Minibinder design against small ribosomal subunit protein bS20

The target is small ribosomal subunit protein bS20 from Nitrospirota.

Target sequence: MKRARQALKRNLHNKAIRSGVKTVIKKVETATASGNREDAGKSLIKAVKALNKAASKGVIPKNTASRNISRLTRKVNALQPRADLSQAGAA

Starting binder: SDDGELSISYLRDGDELVPVEIIRYPNALMLSPRLRSRAQAERLAARLQAMVIREARREGERVRARDVLVFISEEKGRYTVYALVAKQ

Folding the sequences together gives this model.
């Protein structure tokens, strides 16, 4: 009984984490599509934190989190003016 | 590493040591504290960019400019610098 109840609670928690990840990803995409660089950056940080946390908990695969972070970061980075790419690449 | 742990690295800015939070799992994300000065945030942004690139390269990532983000977020008169490399 105790083990079955713990498994159910864990499954509901993992579903909530996955749903939250989808939400933060959509917010990044929406903010990026609007062209608002400030909102896109803020949304990206929230998504990165959520994806890292979900991967750390084993709710999503590590590679899935990394691919989503990379895709979203490139979308937000594309809002920078072309002339500023030297700052990002100067390293 | 799959520890997902927060670590602290200190950057000198004049006479001040600024604690930078580093989250490494699965991608490195570095955060300044909430700073009172945008000028300070701007000075640290270049240094955090170099740090996050170095960290990613130390972990074996090939780092390209399009994969690097450095960003200053303002909320309630405070400034936080974020730096990350979005690579595997």
């Amino acid at each position: 009984m105790k083990r079955a109840r713990q498994a159910l609670k864990r499954n509901l928690h993992n579903k909530a984490i996955r749903s939250g990840v989808k939400t933060v990803i959509k917010k990044v995409e929406t903010a990026t599509a609007s062209g608002n660089r400030e909102d896109a950056g803020k949304s990206l940080i929230k998504a990165v934190k959520a994806l890292n946390k979900a991967a750390s908990k084993g709710v999503i695969p590590k590679n899935t989190a990394s691919r989503n972070i990379s895709r979203l970061t490139r979308k937000v980075n594309a809002l920078q003016p072309r002339a500023d790419l030297s700052q990002a690449g100067a390293a | 590493s799959d520890d997902g742990e927060l670590s602290i690295s200190y950057l000198r800015d004049g006479d001040e040591l600024v604690p930078v939070e580093i989250i490494r799992y699965p991608n490195a994300l570095m955060l300044s504290p909430r700073l009172r000065s945008r000028a300070q945030a701007e000075r640290l942004a270049a240094r955090l960019q170099a740090m996050v690139i170095r960290e990613a390269r130390r972990e074996g990532e090939r780092v390209r400019a399009r994969d690097v983000l450095v960003f200053i977020s303002e909320e309630k008169g405070r400034y936080t610098v974020y730096a990350l490399v979005a690579k595997q």

All structures here are predictions, and each binding outcome is computed from the modelled interface rather than measured.

The first step applies P26L/S73D/K87R to the starting binder, the initial template, and computed binding goes down. Binder loop residue Pro26 rests against target Asn52, Ala65 and Ile69, whereas Leu26 touches Lys62 and makes a backbone hydrogen bond to Asn52. Binder Asp73 forms a salt bridge with target Lys42 but lies near the negative Glu38, and binder Arg87 gains a backbone hydrogen bond to target Ser70. Binder Tyr25 loses its contacts with target Asn52, Ala55 and Ser56. Disruption around the proline may outweigh the new polar contacts, though no single mutation can be blamed.

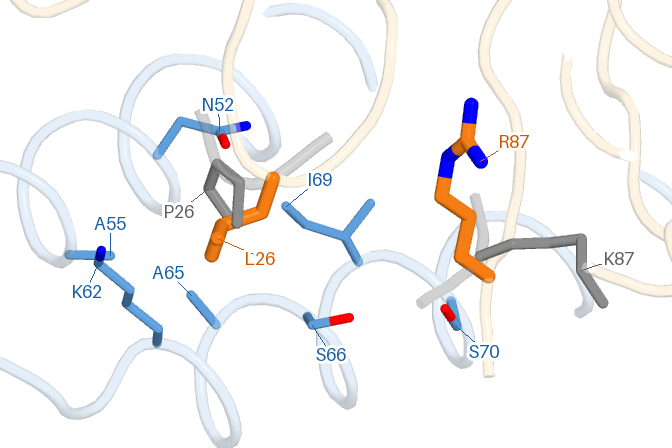
P26L and K87R are shown with target residues including Asn52, Lys62 and Ser70, with old side chains gray, new ones orange and target residues blue. The close-ups each come from a single predicted structure, whose polar contacts are dashed; the text goes by what most predictions agree on, which may be fewer bonds.

With L44F/V52L/S73D, computed binding goes up, and this design becomes the template. Binder positions 44 and 52, in the first helix, have no lasting target contact before or after. On the fourth strand, Ser73 only grazes target Glu38 and Lys42, while Asp73 lies against Lys42 and pairs with its positive charge. The binder also shifts: its Tyr25 leaves target Ala55 and Ser56 and trades a backbone hydrogen bond to Asn52 for packing against Val48 and Asn52, and its Asn27 gains a hydrogen bond to target Asn52. This step alone cannot divide the credit among the mutations.

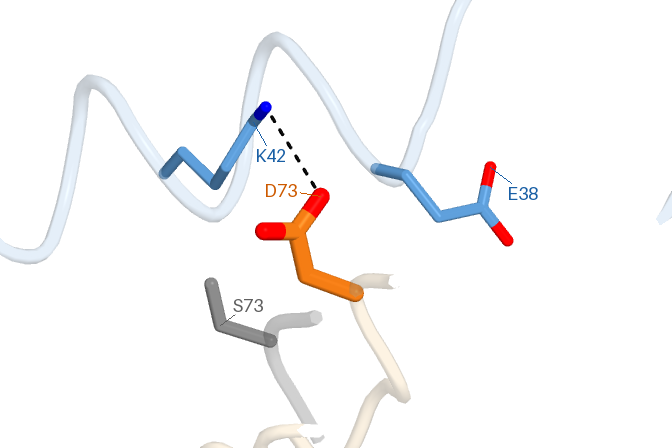
S73D is shown with target Glu38 and Lys42.

V85Y is predicted to diminish binding sharply and is discarded. Binder Val85, on the fifth strand, makes no consistent contact with the target, yet with tyrosine there the binder cannot be placed reliably. The bulky ring may disturb the binder's fold, but the contacts offer no explanation.

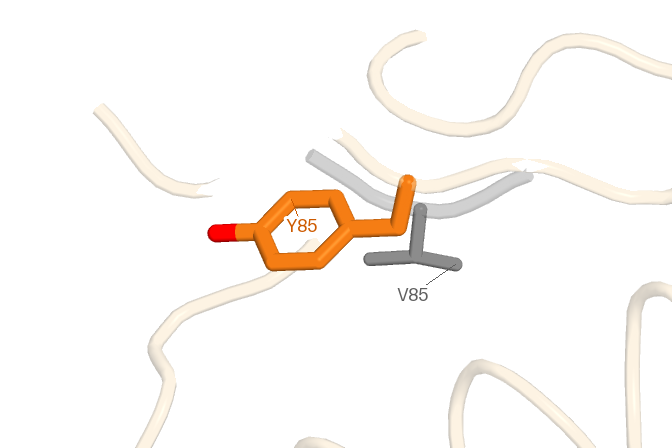
V85Y is shown with the variant overlaid on the template's pose, with no target residue near enough to draw.

E61Q sends computed binding far down, so the template keeps Glu61. Neither side chain engages the target steadily from this binder loop. The binder nevertheless moves, its Tyr25 returning from target Val48 and Asn52 to Ala55, Ser56 and Lys62, and its Asn27 losing the hydrogen bond to Asn52. Removing the charge seems to act indirectly, by a route that is unclear.

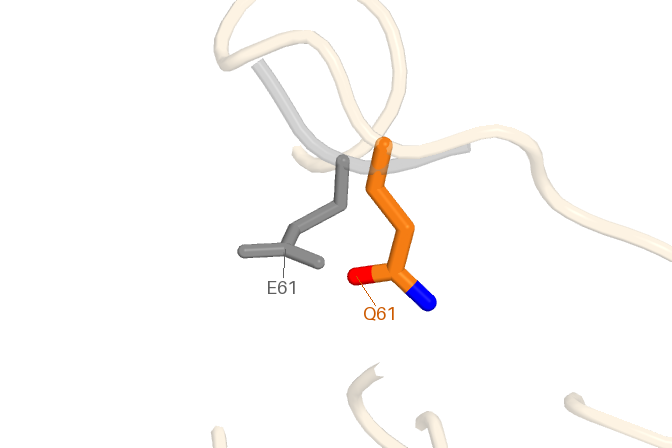
E61Q is shown with the old binder overlaid on the new pose, with no target residue in drawing range.

The next step, L69F, is predicted to diminish binding and is not kept. On the binder's fourth strand, Leu69 touches target Val76, while the larger Phe69 also reaches Gly41, Leu44, Ile45, Thr73 and Asn77. The pose changes, with binder Tyr25 moving back to target Ala55 and Ser56 and binder Asn27 again losing its bond to target Asn52. Making room for the ring may cost more across the interface than its local packing earns.

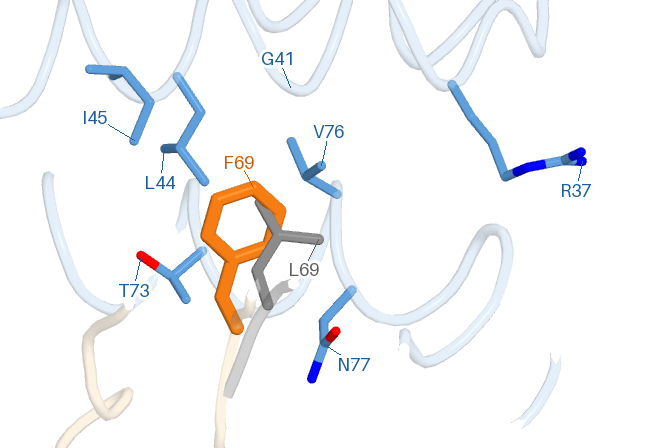
L69F is shown among target residues including Gly41, Leu44, Ile45, Thr73, Val76 and Asn77.

P33M is predicted to boost binding and joins the template. Neither proline nor methionine at this site on the binder's third strand keeps contact with the target. Elsewhere, binder Asp67 gains a salt bridge with target Arg74, and binder Leu84 and Ala86 settle against target Thr73 and Ile69 respectively, while binder Asn27 leaves Ile69. Proline constrains the backbone and lacks the amide hydrogen used in strand pairing, so replacing it may let the sheet fit the target's helices better.

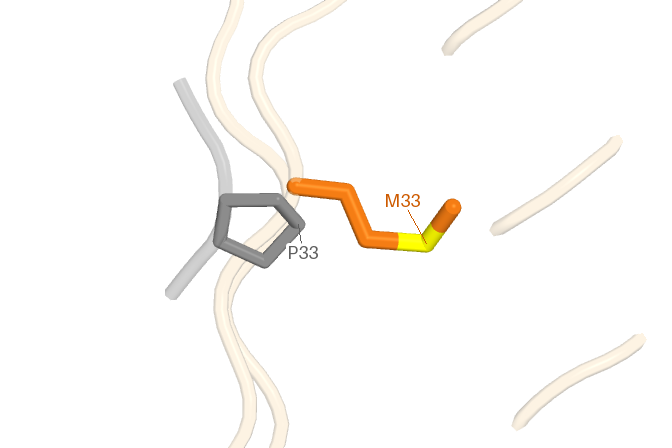
P33M is shown with no target residue close enough to draw.

I23L leaves computed binding about the same, and the template stands. On the binder's second strand, Ile23 only brushes target Lys49, whereas Leu23 packs against it. Binder Asp3 also gains a hydrogen bond to target Ser56. These additions apparently count for little.

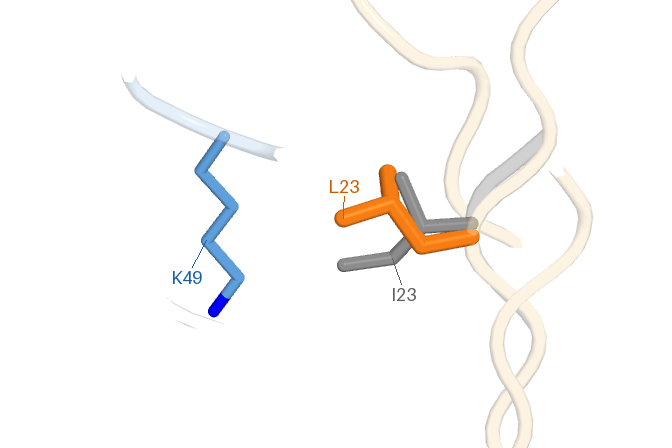
I23L is shown beside target Lys49.

With D2N, predicted binding holds steady, and the mutation is not adopted. Asp2, at the binder's amino end, hardly reaches target Lys53 and Ser56. Neutral Asn2 hydrogen bonds to target Asn52 and, through a backbone contact, Ser56, and lies against both as well as Ala55 and Lys62. Binder Asp3 also bonds to Ser56. Chain ends tend to be mobile, which may be why these contacts bring no clear benefit.

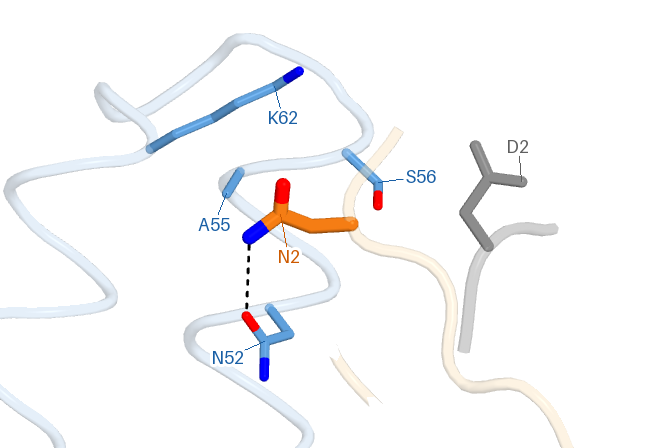
D2N is shown with target Asn52, Ala55, Ser56 and Lys62, with the old binder overlaid on the new pose.

Computed binding goes down with N27G/E42R/R66S, and the set is dropped. Binder loop residue Asn27 hydrogen bonds to both target Asn52 and Ser66, a bridge that glycine has no side chain to make. In another binder loop, Ser66 keeps the backbone hydrogen bond to target Asn77 but loses Arg66's packing against target Arg74. Binder position 42 has no stable target contact either way. Binder Ala28 gains contact with target Ile69, and binder Met30 loses contact with target Lys49. The missing Asn27 bonds are a plausible cause, though not an isolated one.

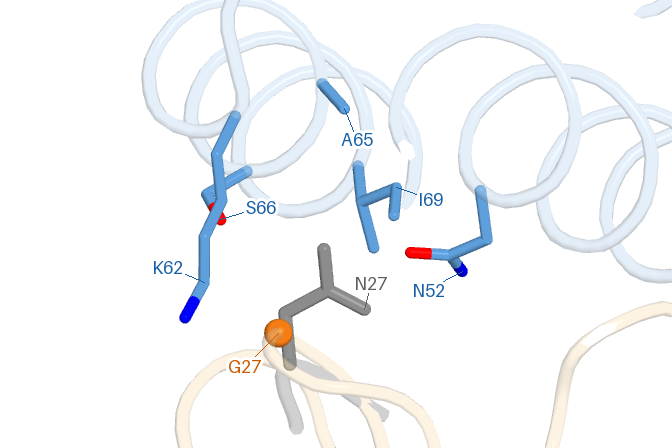
N27G is shown with target Asn52, Lys62, Ala65, Ser66 and Ile69.

E42R on its own makes no real difference to computed binding and is left out. Neither charge at this position in the binder's first helix finds a regular partner on the target. The previous loss therefore more likely comes from N27G, R66S or both.

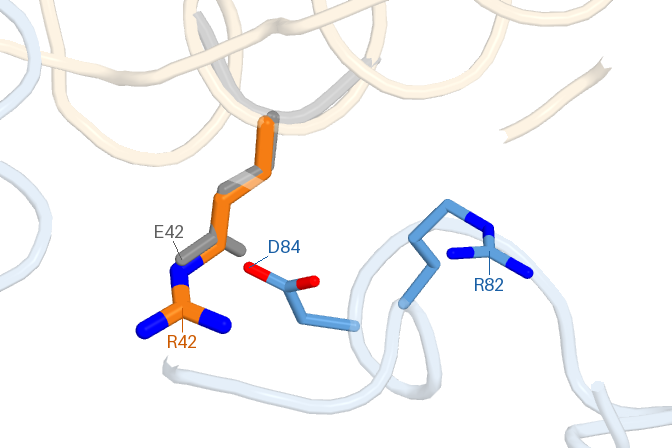
E42R is shown with target Arg82 and Asp84.

After A86S, computed binding stays level, and the template retains alanine. On the binder's fifth strand, Ala86 touches target Ile69 and Thr73, while the more polar Ser86 keeps only Thr73. The contact with Ile69 appears dispensable here.

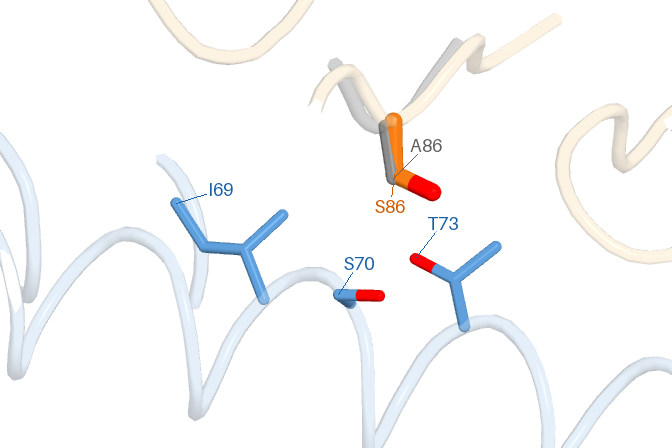
A86S is shown with target Ile69, Ser70 and Thr73.

D73S, which restores the starting residue, is predicted to leave binding much as it is, so Asp73 stays. Binder Asp73 pairs with target Lys42 but sits near the like charge of Glu38. Ser73 gives up the salt bridge and instead touches and hydrogen bonds to Glu38, perhaps an even trade. This suggests that the gain from L44F/V52L/S73D owes more to one or both helix mutations, although the template has since acquired Met33.

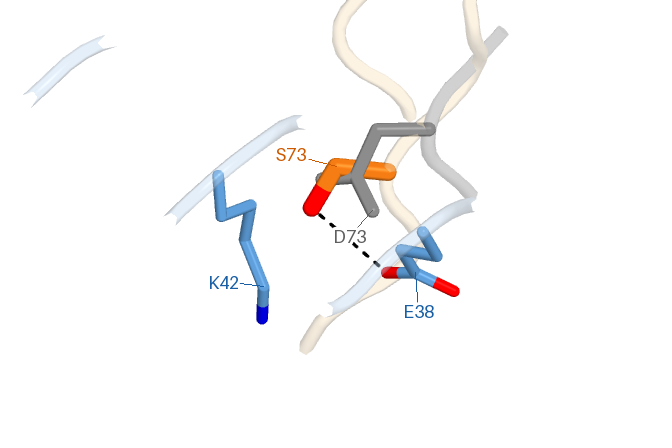
D73S is shown with target Glu38 and Lys42.

A65S has little effect on computed binding and is not carried forward. Binder loop residue Ala65 just skims target Asn77, and Ser65 adds only a glancing contact with target Ala88. The new hydroxyl seems to find no firm partner on the target.

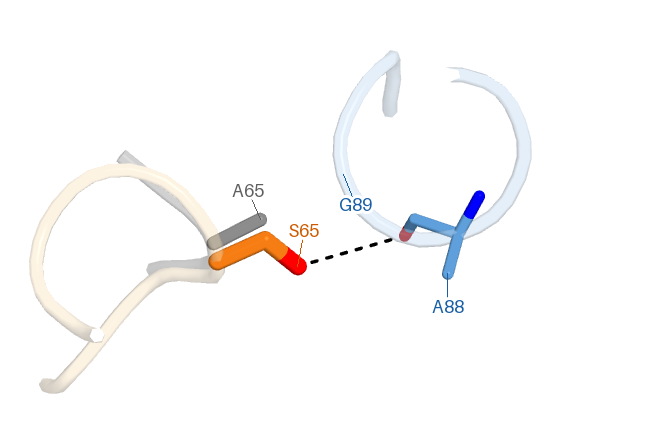
A65S is shown with target Ala88 and Gly89.

The charge reversal R64D leaves predicted binding essentially unchanged, and the template is kept. Binder loop residue Arg64 lies near the positive target Arg74. Aspartate removes that like-charge pairing but scarcely reaches Arg74 and forms no salt bridge, so the original repulsion is probably mild.

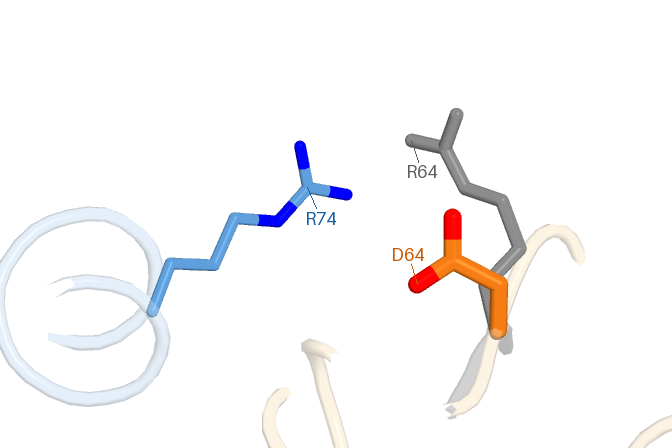
R64D is shown with target Arg74.

Computed binding is also about even after R66Q, which is not retained. In this binder loop, glutamine removes a positive charge near target Arg74 while preserving the packing against it and the backbone hydrogen bond to target Asn77. Neither contact appears to need arginine.

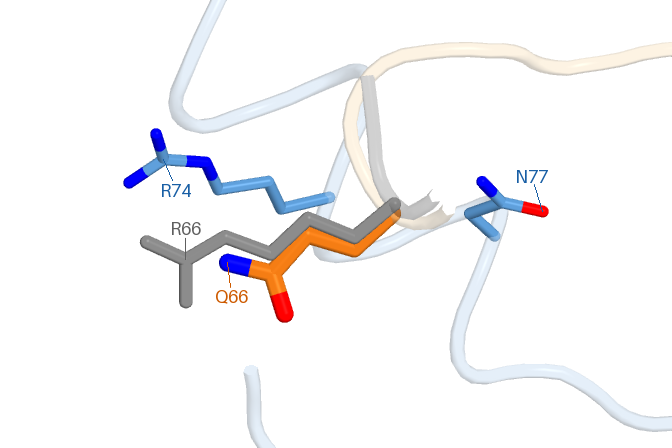
R66Q is shown with target Arg74 and Asn77.

Y25D/Q49Y/I72N is predicted to diminish binding greatly and is rejected. In the template, Tyr25 on the second strand lies against target Val48 and Asn52, Gln49 in the first helix has no steady target contact, and Ile72 on the fourth strand just grazes target Glu38. The variant has no reliable placement, so its contacts cannot be read. Exchanging an aromatic ring for a short, charged side chain beside a valine is a likely cost, but the other two mutations could also unsettle the fold.

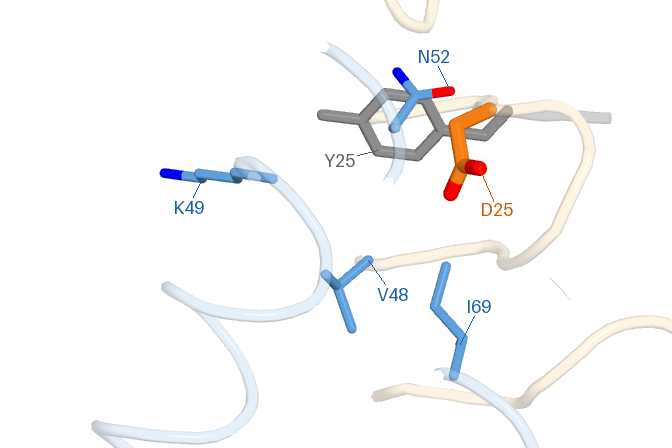
Y25D is shown with target Val48, Lys49, Asn52 and Ile69.

R64Q produces no appreciable change in computed binding, and the template keeps Arg64. The neutral Gln64 ends the like-charge approach to target Arg74 and makes no lasting target contact of its own. As with R64D, the charge at this binder position seems to matter little.

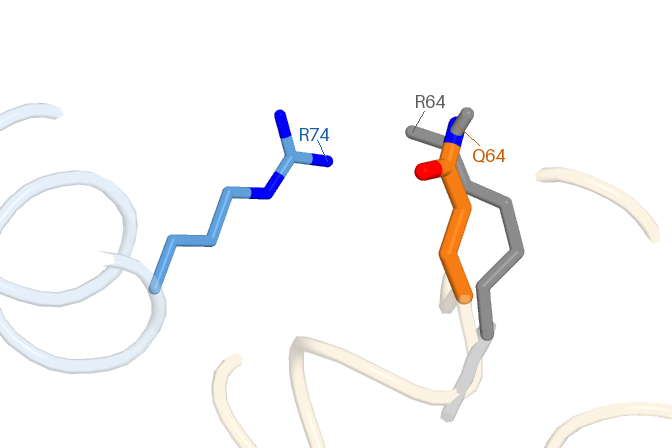
R64Q is shown with target Arg74.

The best design overall carries P33M/L44F/V52L/S73D. Its computed binding is far above that of the starting binder, and its interface is predicted with confidence.

Final binder: SDDGELSISYLRDGDELVPVEIIRYPNALMLSMRLRSRAQAERFAARLQAMLIREARREGERVRARDVLVFIDEEKGRYTVYALVAKQ

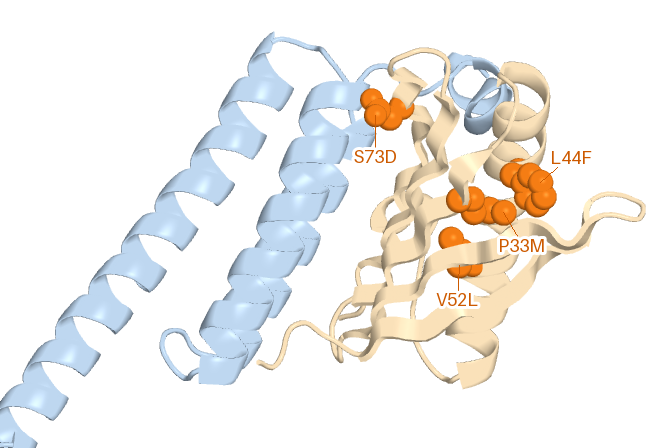
The whole final complex is shown with the target pale blue, the binder pale orange and the side chains that differ from the start as orange spheres.

For this target, the predictions favor a binder that lays a largely nonpolar sheet face against the helices. Binder Tyr25 supplies an aromatic ring for target Val48 and Asn52. Binder Met30, Phe71 and Leu84 together cover target Leu44, Ile45 and Val48, and binder Leu69 meets target Val76, where leucine is preferred to phenylalanine. A small side chain, alanine or serine, serves at binder position 86 beside target Thr73. Away from the interface, the predictions favor methionine over proline at binder position 33, and the set that includes binder Phe44 and Leu52.

Polar contacts surround this face in the favored model. The amide of binder Asn27 bridges target Asn52 and Ser66, the acidic binder Asp67 pairs with target Arg74, and binder Gln88 bonds to target Ser70. Backbone hydrogen bonds link binder Arg66 and Val68 to target Asn77, and binder Val70 to target Arg37. Binder position 73 accepts aspartate or serine, and little is predicted to come from removing the positive charge at 64 or 66 or adding contacts at the amino end. The predictions argue against aromatic bulk of the kind introduced by L69F and V85Y, against neutralizing binder Glu61, and against the combined mutations that remove binder Tyr25, Pro26 or Asn27.